Biochemist: The target is a DNA-binding HxlR family transcriptional regulator from Actinokineospora auranticolor.

Target sequence: MEEGTPDRPRYRSETDQVGAAQQLMGVLCPTRDVLGRIGDKWTVLVVTALDCDGTLRFTKLRARVGDISQKVLTQALRNLERDGLVARRVHPTVPVTVEYSLTDLGQSLAQVARVIGDWSCRHIDEIVAARAAYDTRVGDGPAGR

Starting minibinder: SKPEKVIKKLKKLKEELKKVKSEKELKEKMKRMFELMKQVESDDAEITQLKEQAEAYVEVGVENAPMKKVIKALQKSIEEFVKLVEKELKNQ

Here is the predicted structure of the unmutated complex.
């Protein structure tokens, strides 16, 4: 099916939202497996970097994500490609170029990741304050013995 | 060490590239380059990118480019790979 087909709904009903939540709570729901793979921190960061910067080579992507090993990034890219979220493009130039970009499906996930990121940025100070208050009250941190 | 043996073989391959006269020979050298580079394990992103590039040469063959240009690019890839691996060996 081509990009831009009009068969995707513009509005979601309340029934659709309830149905999706009920499906996620099912133990045998295949969506749980996919959610586990795409809810990983490295997946979110890779998808976000490609959304922000567009098509990138491996070295630029690793630098953009930061603090990720070559092995972890390689595996994340393979998983994302396997799930149809990232495209690996080999360009027969001289020298040959290998680049990574989001597919259309990957772009839709990036929008979800942006919502999560926005929420995190808006609330990070509140979360850190709550964590500090908890650690003071119960002494949970390594130094709180 | 295995990386030192790979570097030695890659330096030899770089010299062999100067004598390549056919596309068949060039494809054989591309495969050999990738096989050698694959043997080096590293967390270095540039080394990884060079290994990906070597694999990509084997995948696409680059048949629409002048052979001399491809040979020069392969020689540069080997030079950079060797330089990076030698740097890693010095830091051990």
């Amino acid at each position: 099916m081509e990009e831009g087909t009009p068969d995707r709904p513009r509005y979601r009903s309340e029934t659709d939202q309830v149905g999706a939540a009920q499906q996620l709570m099912g133990v045998l729901c295949p969506t749980r497996d996919v959610l586990g793979r795409i809810g990983d921190k490295w997946t979110v960061l890779v998808v976000t970097a490609l959304d922000c910067d567009g098509t990138l080579r491996f070295t630029k992507l690793r630098a953009r994500v930061g603090d990720i090993s070559q092995k972890v990034l390689t595996q994340a890219l393979r998983n994302l490609e396997r799930d149809g979220l990232v495209a690996r493009r080999v360009h027969p130039t001289v020298p040959v170029t290998v680049e990574y970009s989001l597919t259309d499906l990957g772009q839709s996930l990036a929008q979800v990741a942006r919502v999560i990121g926005d929420w995190s940025c808006r609330h990070i100070d509140e979360i850190v304050a709550a964590r500090a208050a908890y650690d003071t009250r119960v002494g949970d941190g390594p130094a709180g013995r | 060490s295995k990386p030192e043996k790979v570097i030695k073989k890659l330096k030899k391959l770089k010299e062999e590239l100067k004598k390549v006269k056919s596309e068949k020979e060039l494809k054989e050298k591309m495969k050999r380059m990738f096989e050698l580079m694959k043997q080096v394990e590293s967390d270095d992103a540039e080394i990884t990118q060079l290994k990906e590039q070597a694999e990509a040469y084997v995948e696409v063959g680059v048949e629409n480019a002048p052979m001399k240009k491809v040979i020069k690019a392969l020689q540069k890839s080997i030079e950079e790979f060797v330089k990076l691996v030698e740097k890693e060996l010095k830091n051990q």

Structural biologist: All structures and outcomes here come from comparing computer predictions of the interface, not from measurements.

Biochemist: The first candidate is Q53→D, in binder helix 3. The glutamine rests against target V96 and hydrogen-bonds to its backbone. What happens?

Structural biologist: Predicted binding is sharply reduced, and the binder cannot be placed reliably. Aspartate is shorter and lacks glutamine's hydrogen-bond donor, which may matter in this setting. The starting design remains the current lead.

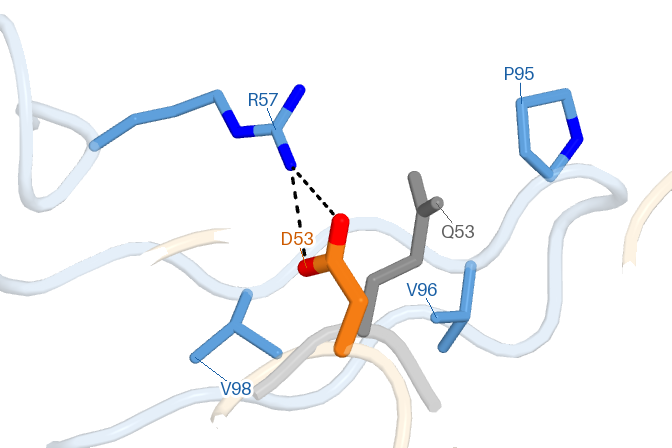
Q53→D is shown near target R57, V96 and V98, with the old side chain gray, the new one orange and target residues blue. Dashes in these pictures mark polar contacts in a single prediction; only those that persist from model to model count as bonds in the text.

Biochemist: What about E46→R with A65→V? In helix 3, E46 grazes target T59, while the loop residue A65 grazes target V94.

Structural biologist: Computed binding goes down. Binder V65 and V62 meet target V94 and P92, respectively, but R46 finds no steady partner. Binder Q49 loses its hydrogen bonding to target T59, and binder E52 its packing against target Y100. Those losses may outweigh the gains, though neither substitution can be singled out.

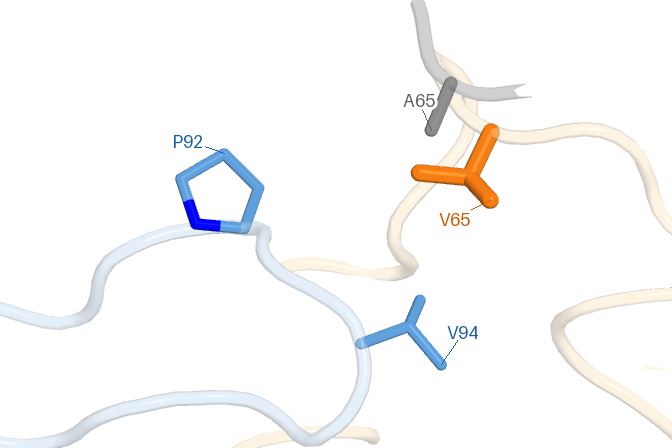
A65→V is shown with target P92 and V94.

Biochemist: Binder A45, in helix 3, sits against target T59 and R62. How does A45→E fare?

Structural biologist: It underperforms in silico. The glutamate keeps only the T59 contact, and nearby binder D43 loses its backbone hydrogen bonds with target R62 and Q70. The larger side chain probably displaces the binder's loop.

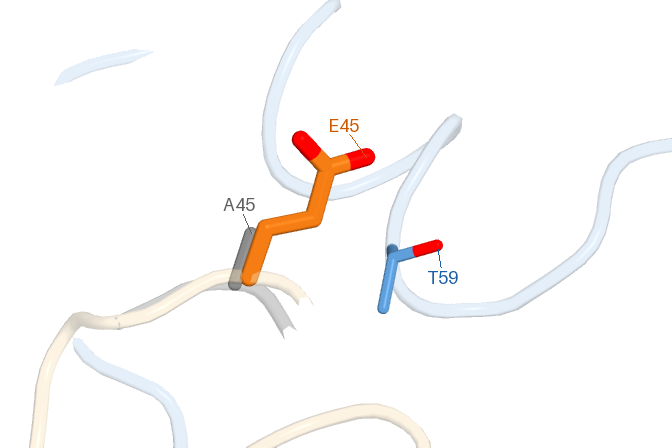
A45→E is shown beside target T59, with the old binder laid onto the new pose.

Biochemist: Next come D43→S and A56→I. The loop aspartate forms a salt bridge with target R62, makes those backbone hydrogen bonds and touches target S69. In helix 3, A56 lies against target V90 and V96.

Structural biologist: Computed binding drops steeply, leaving no trustworthy pose. Serine removes the charge and isoleucine may crowd the valines, but their effects cannot be separated.

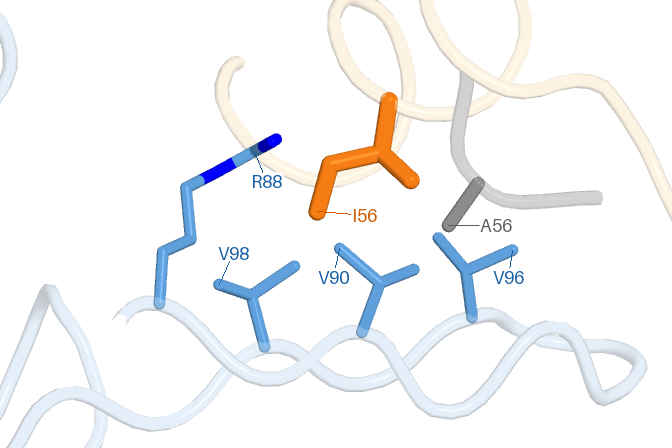
A56→I is shown among target R88, V90, V96 and V98.

Biochemist: Binder D44, in the same loop as D43, only brushes target R62. What does D44→E do?

Structural biologist: It is predicted to diminish binding. The glutamate still just brushes R62. Binder E52 gains contact with target F58, but binder Q49 and Q53 lose hydrogen bonds to target T59 and V96, respectively, suggesting that helix 3 shifts.

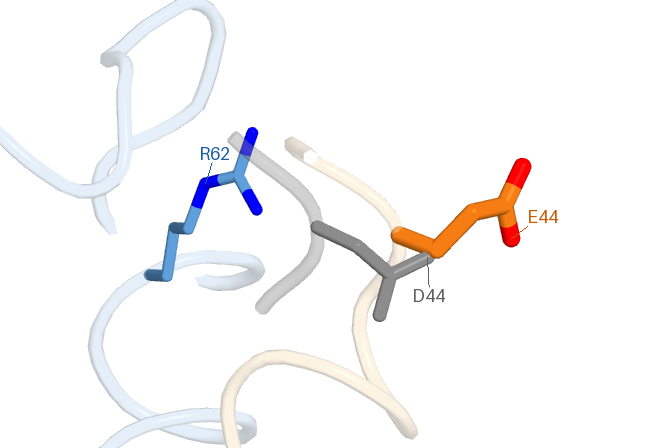
D44→E is shown next to target R62.

Biochemist: And D43→K with E52→W? D43 pairs with target R62, while E52, in helix 3, contacts target V98 and hydrogen-bonds to target Y100.

Structural biologist: This candidate underperforms badly in silico, with no dependable placement. Lysine would put a positive charge beside arginine, and tryptophan may be too bulky for the glutamate's site. Either could be responsible.

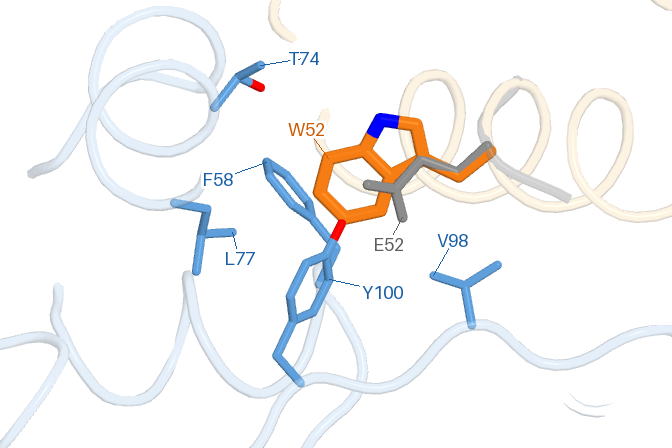
E52→W is shown near target F58, V98 and Y100, with the variant laid onto the earlier design's pose.

Biochemist: Binder E55, also in helix 3, makes marginal contact with target R88. What comes of E55→L?

Structural biologist: Predicted binding is greatly reduced, and the arrangement of the complex becomes uncertain. Attraction to R88 may matter, but such a faint contact hardly explains the size of the loss.

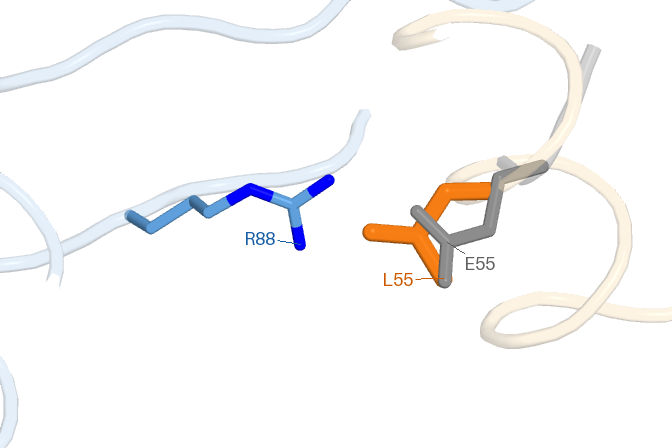
E55→L is shown beside target R88.

Biochemist: Now take Q49→E with A73→S. In helix 3, Q49 touches target R57 and hydrogen-bonds with target F58 and T59. In helix 4, A73 rests on target P95.

Structural biologist: Predicted binding is improved, and this candidate becomes the current lead. E49 adds a salt bridge to R57 and keeps the hydrogen bonding to T59, while S73 only skims target V94 and P95. The new charge pair is a plausible cause, although neither substitution is assessed alone.

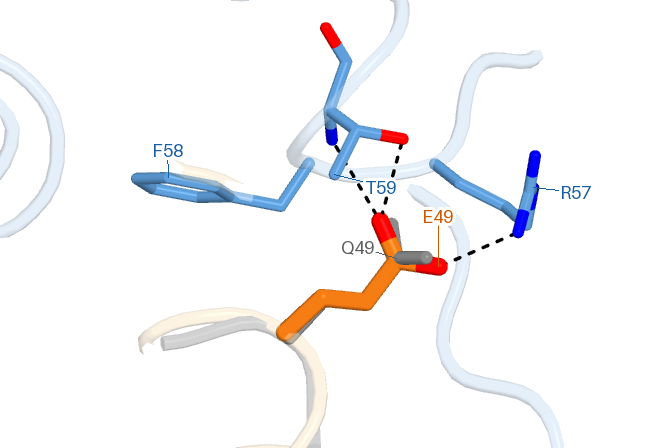
Q49→E is shown with target R57, F58 and T59.

Biochemist: From there, what about S42→R with E49→N? The loop serine grazes target Q70, and E49 holds target R57 and T59.

Structural biologist: Computed binding falls a long way. R42 still just grazes Q70, while N49 touches T59 without the salt bridge or hydrogen bonds. A short, neutral side chain probably serves this site poorly, though the added arginine may contribute.

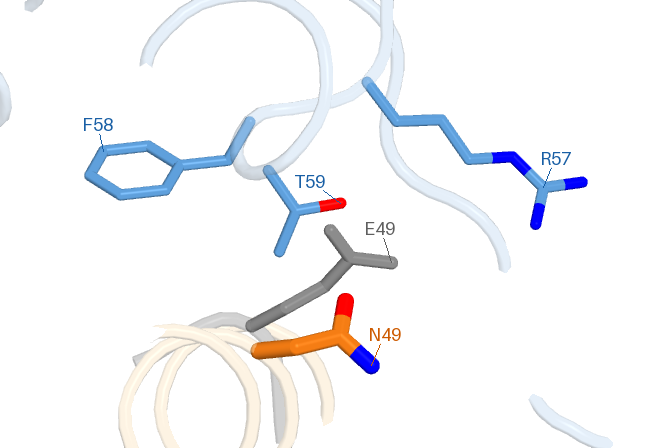
E49→N is shown with target R57, F58 and T59.

Biochemist: Binder S73 lies at the fringe of target V94 and P95. How does S73→D compare with the current lead?

Structural biologist: It underperforms in silico. The aspartate sits more snugly against both, but binder E49 loses its packing against target R57 and its bond to the target T59 backbone. Closer contact at one end may loosen the other.

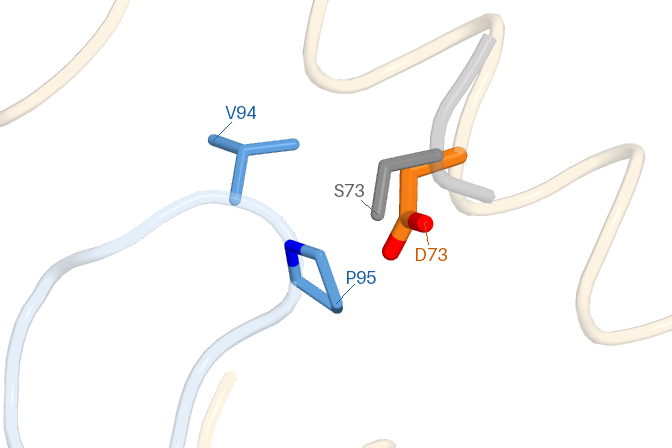
S73→D is shown beside target V94 and P95.

Biochemist: Suppose the binder loop takes D43→E and D44→A. D43 engages target R62, S69 and Q70, whereas D44 hardly reaches R62.

Structural biologist: Predicted binding is reduced. E43 preserves the salt bridge and hydrogen bonds but loses contact with S69, and A44 stays peripheral. Aspartate's length may fit better at 43, or the charge at 44 may help.

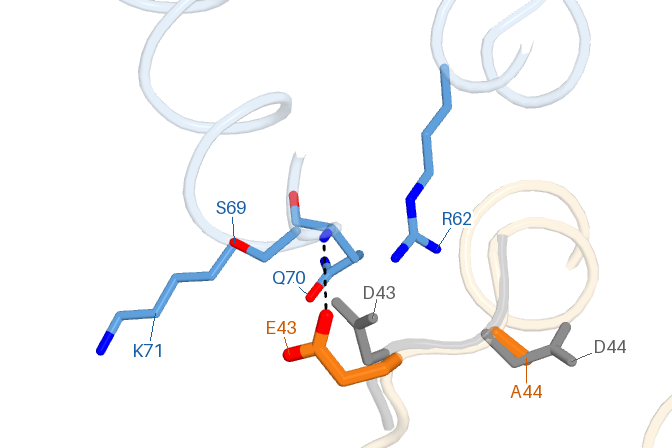
D43→E and D44→A are shown near target R62, S69 and Q70.

Biochemist: What of Q53→H with Y57→F, both in helix 3? Q53 bonds to the backbone of target V96, and Y57 lies against target P95 and V96.

Structural biologist: The pair is predicted to diminish binding severely, and no reliable pose emerges. Histidine may not reproduce glutamine's hydrogen-bond geometry, but an effect of losing the tyrosine hydroxyl cannot be excluded.

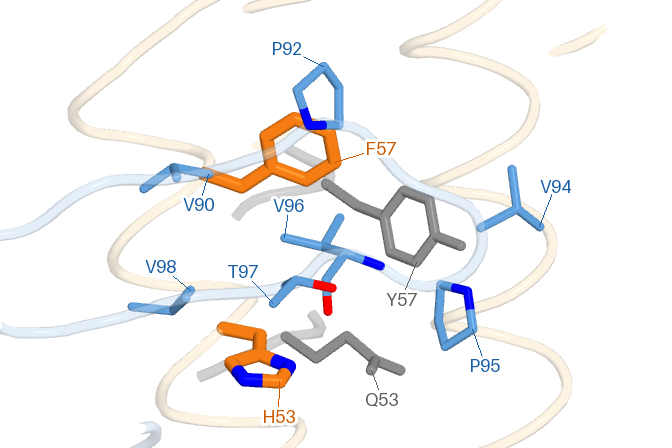
Q53→H and Y57→F are shown near target P95, V96 and V98.

Biochemist: Binder T48, in helix 3, nestles against target F58 and Q70. What follows from T48→Q?

Structural biologist: Computed binding goes down. Glutamine gains a hydrogen bond to target R62 but leaves F58, and binder D43 loses its backbone hydrogen bonds with target R62 and Q70. The longer side chain seems to intrude on the loop's site.

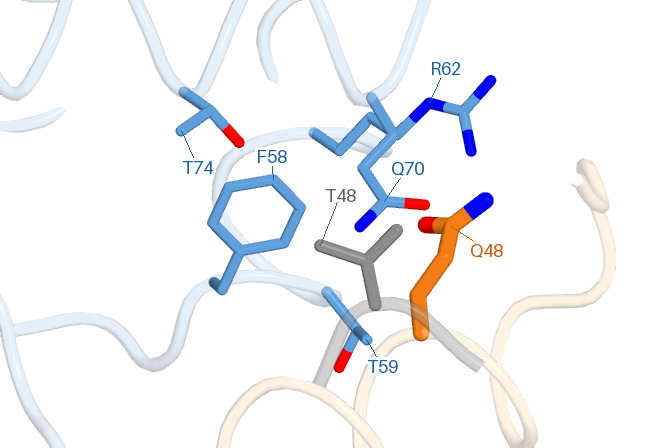
T48→Q is shown among target F58, R62 and Q70.

Biochemist: What does Q53→D do in the current lead, where the glutamine still touches target V96 and bonds to its backbone?

Structural biologist: Here it is predicted to boost binding, and it is carried forward. D53 forms a salt bridge with target R57 and a hydrogen bond to the target V98 backbone, while binder E49 gains one to the target F58 backbone. The same substitution greatly reduces predicted binding in the starting design, so its effect depends on E49, S73 or both. Perhaps E49 holds R57 where the aspartate can reach it.

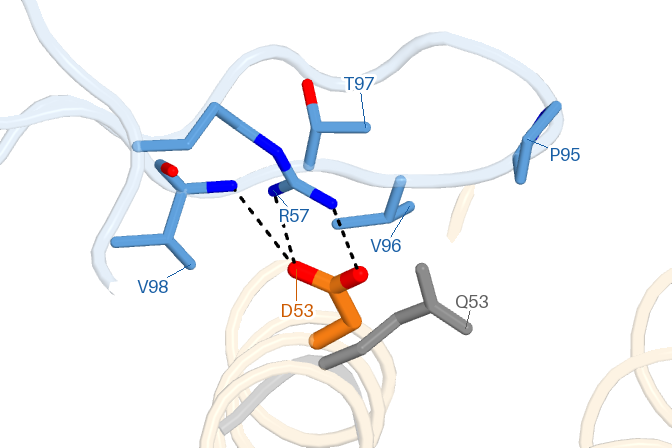
Q53→D is shown with target R57, V96 and V98.

Biochemist: Binder E63 sits in a loop without any lasting target contact. What about E63→K?

Structural biologist: Predicted binding is essentially unchanged, so the current lead keeps E63. The lysine merely skims target P92, probably too far out for the charge reversal to matter.

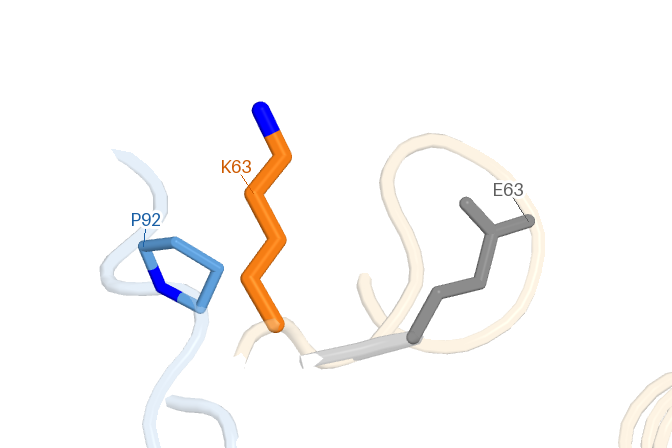
E63→K is shown near target P92, with the old binder laid onto the new pose.

Biochemist: And E46→D, where the binder's glutamate lightly touches target T59?

Structural biologist: Computed binding goes down sharply. The aspartate touches T59 just as lightly, so the contacts do not explain this result.

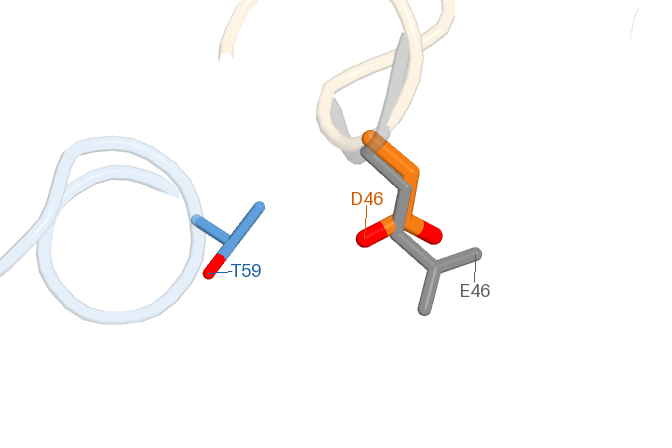
E46→D is shown beside target T59.

Biochemist: In the current lead, binder A56 rests against target V90. How does A56→G do?

Structural biologist: It outperforms the current lead in silico and is kept. Glycine only brushes target R88, V90, V96 and V98, but binder E52 now settles against target V98, and binder S73 against target P95. Removing the methyl group may let neighboring surfaces approach, despite glycine's usual cost to helix stability.

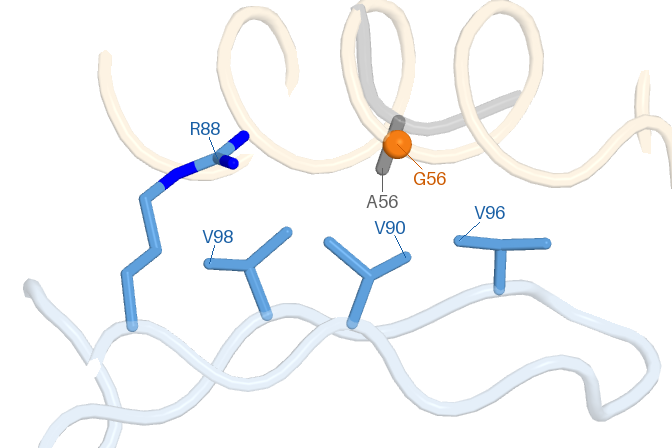
A56→G is shown among target R88, V90, V96 and V98.

Biochemist: Which design is best overall?

Structural biologist: The one carrying Q49→E, Q53→D, A56→G and A73→S. Its predicted binding is greatly improved over the start, and its interface is modelled with confidence.

Final sequence: SKPEKVIKKLKKLKEELKKVKSEKELKEKMKRMFELMKQVESDDAEITELKEDAEGYVEVGVENAPMKKVIKSLQKSIEEFVKLVEKELKNQ

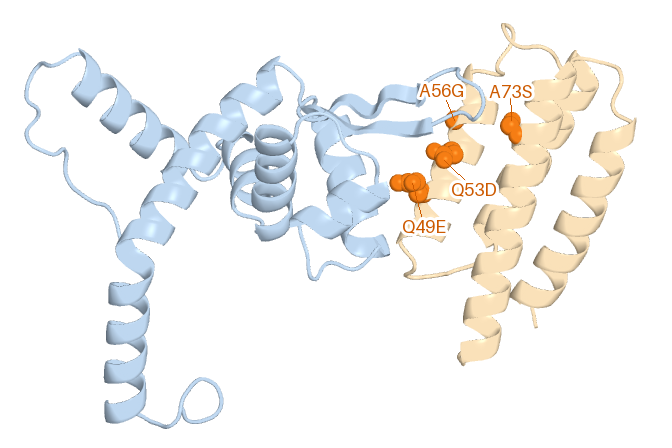
The whole final complex is shown with the target pale blue, the binder pale orange and side chains that differ from the start as orange spheres.

Biochemist: So what does this target want from a binder?

Structural biologist: The predictions favor acidic side chains facing its arginines: binder D43 at target R62, binder E49 and D53 at target R57, and binder E55 and E59 at target R88. Reach appears to matter as well as charge, since D43, E49 and D53 also hydrogen-bond to the target backbone. D53 is favored only in the design that already has E49 and S73.

Between these anchors, they favor compact residues: binder A45 and T48 against target F58, and glycine at binder position 56 opposite the target's valines. Binder E52 hydrogen-bonds to target Y100, while binder Y57, V60, K69 and S73 cover the target's valine- and proline-rich stretch from V90 to V96.

They disfavor the longer side chains tried at binder positions 44, 45 and 48, leucine at 55, and aspartate at 46 or 73. Candidates that remove the acid at 43, 49 or 52 also fare poorly, though always with another substitution present. Above all, the predictions argue against gaining a new contact at the expense of the hydrogen bonds around binder positions 43 and 49.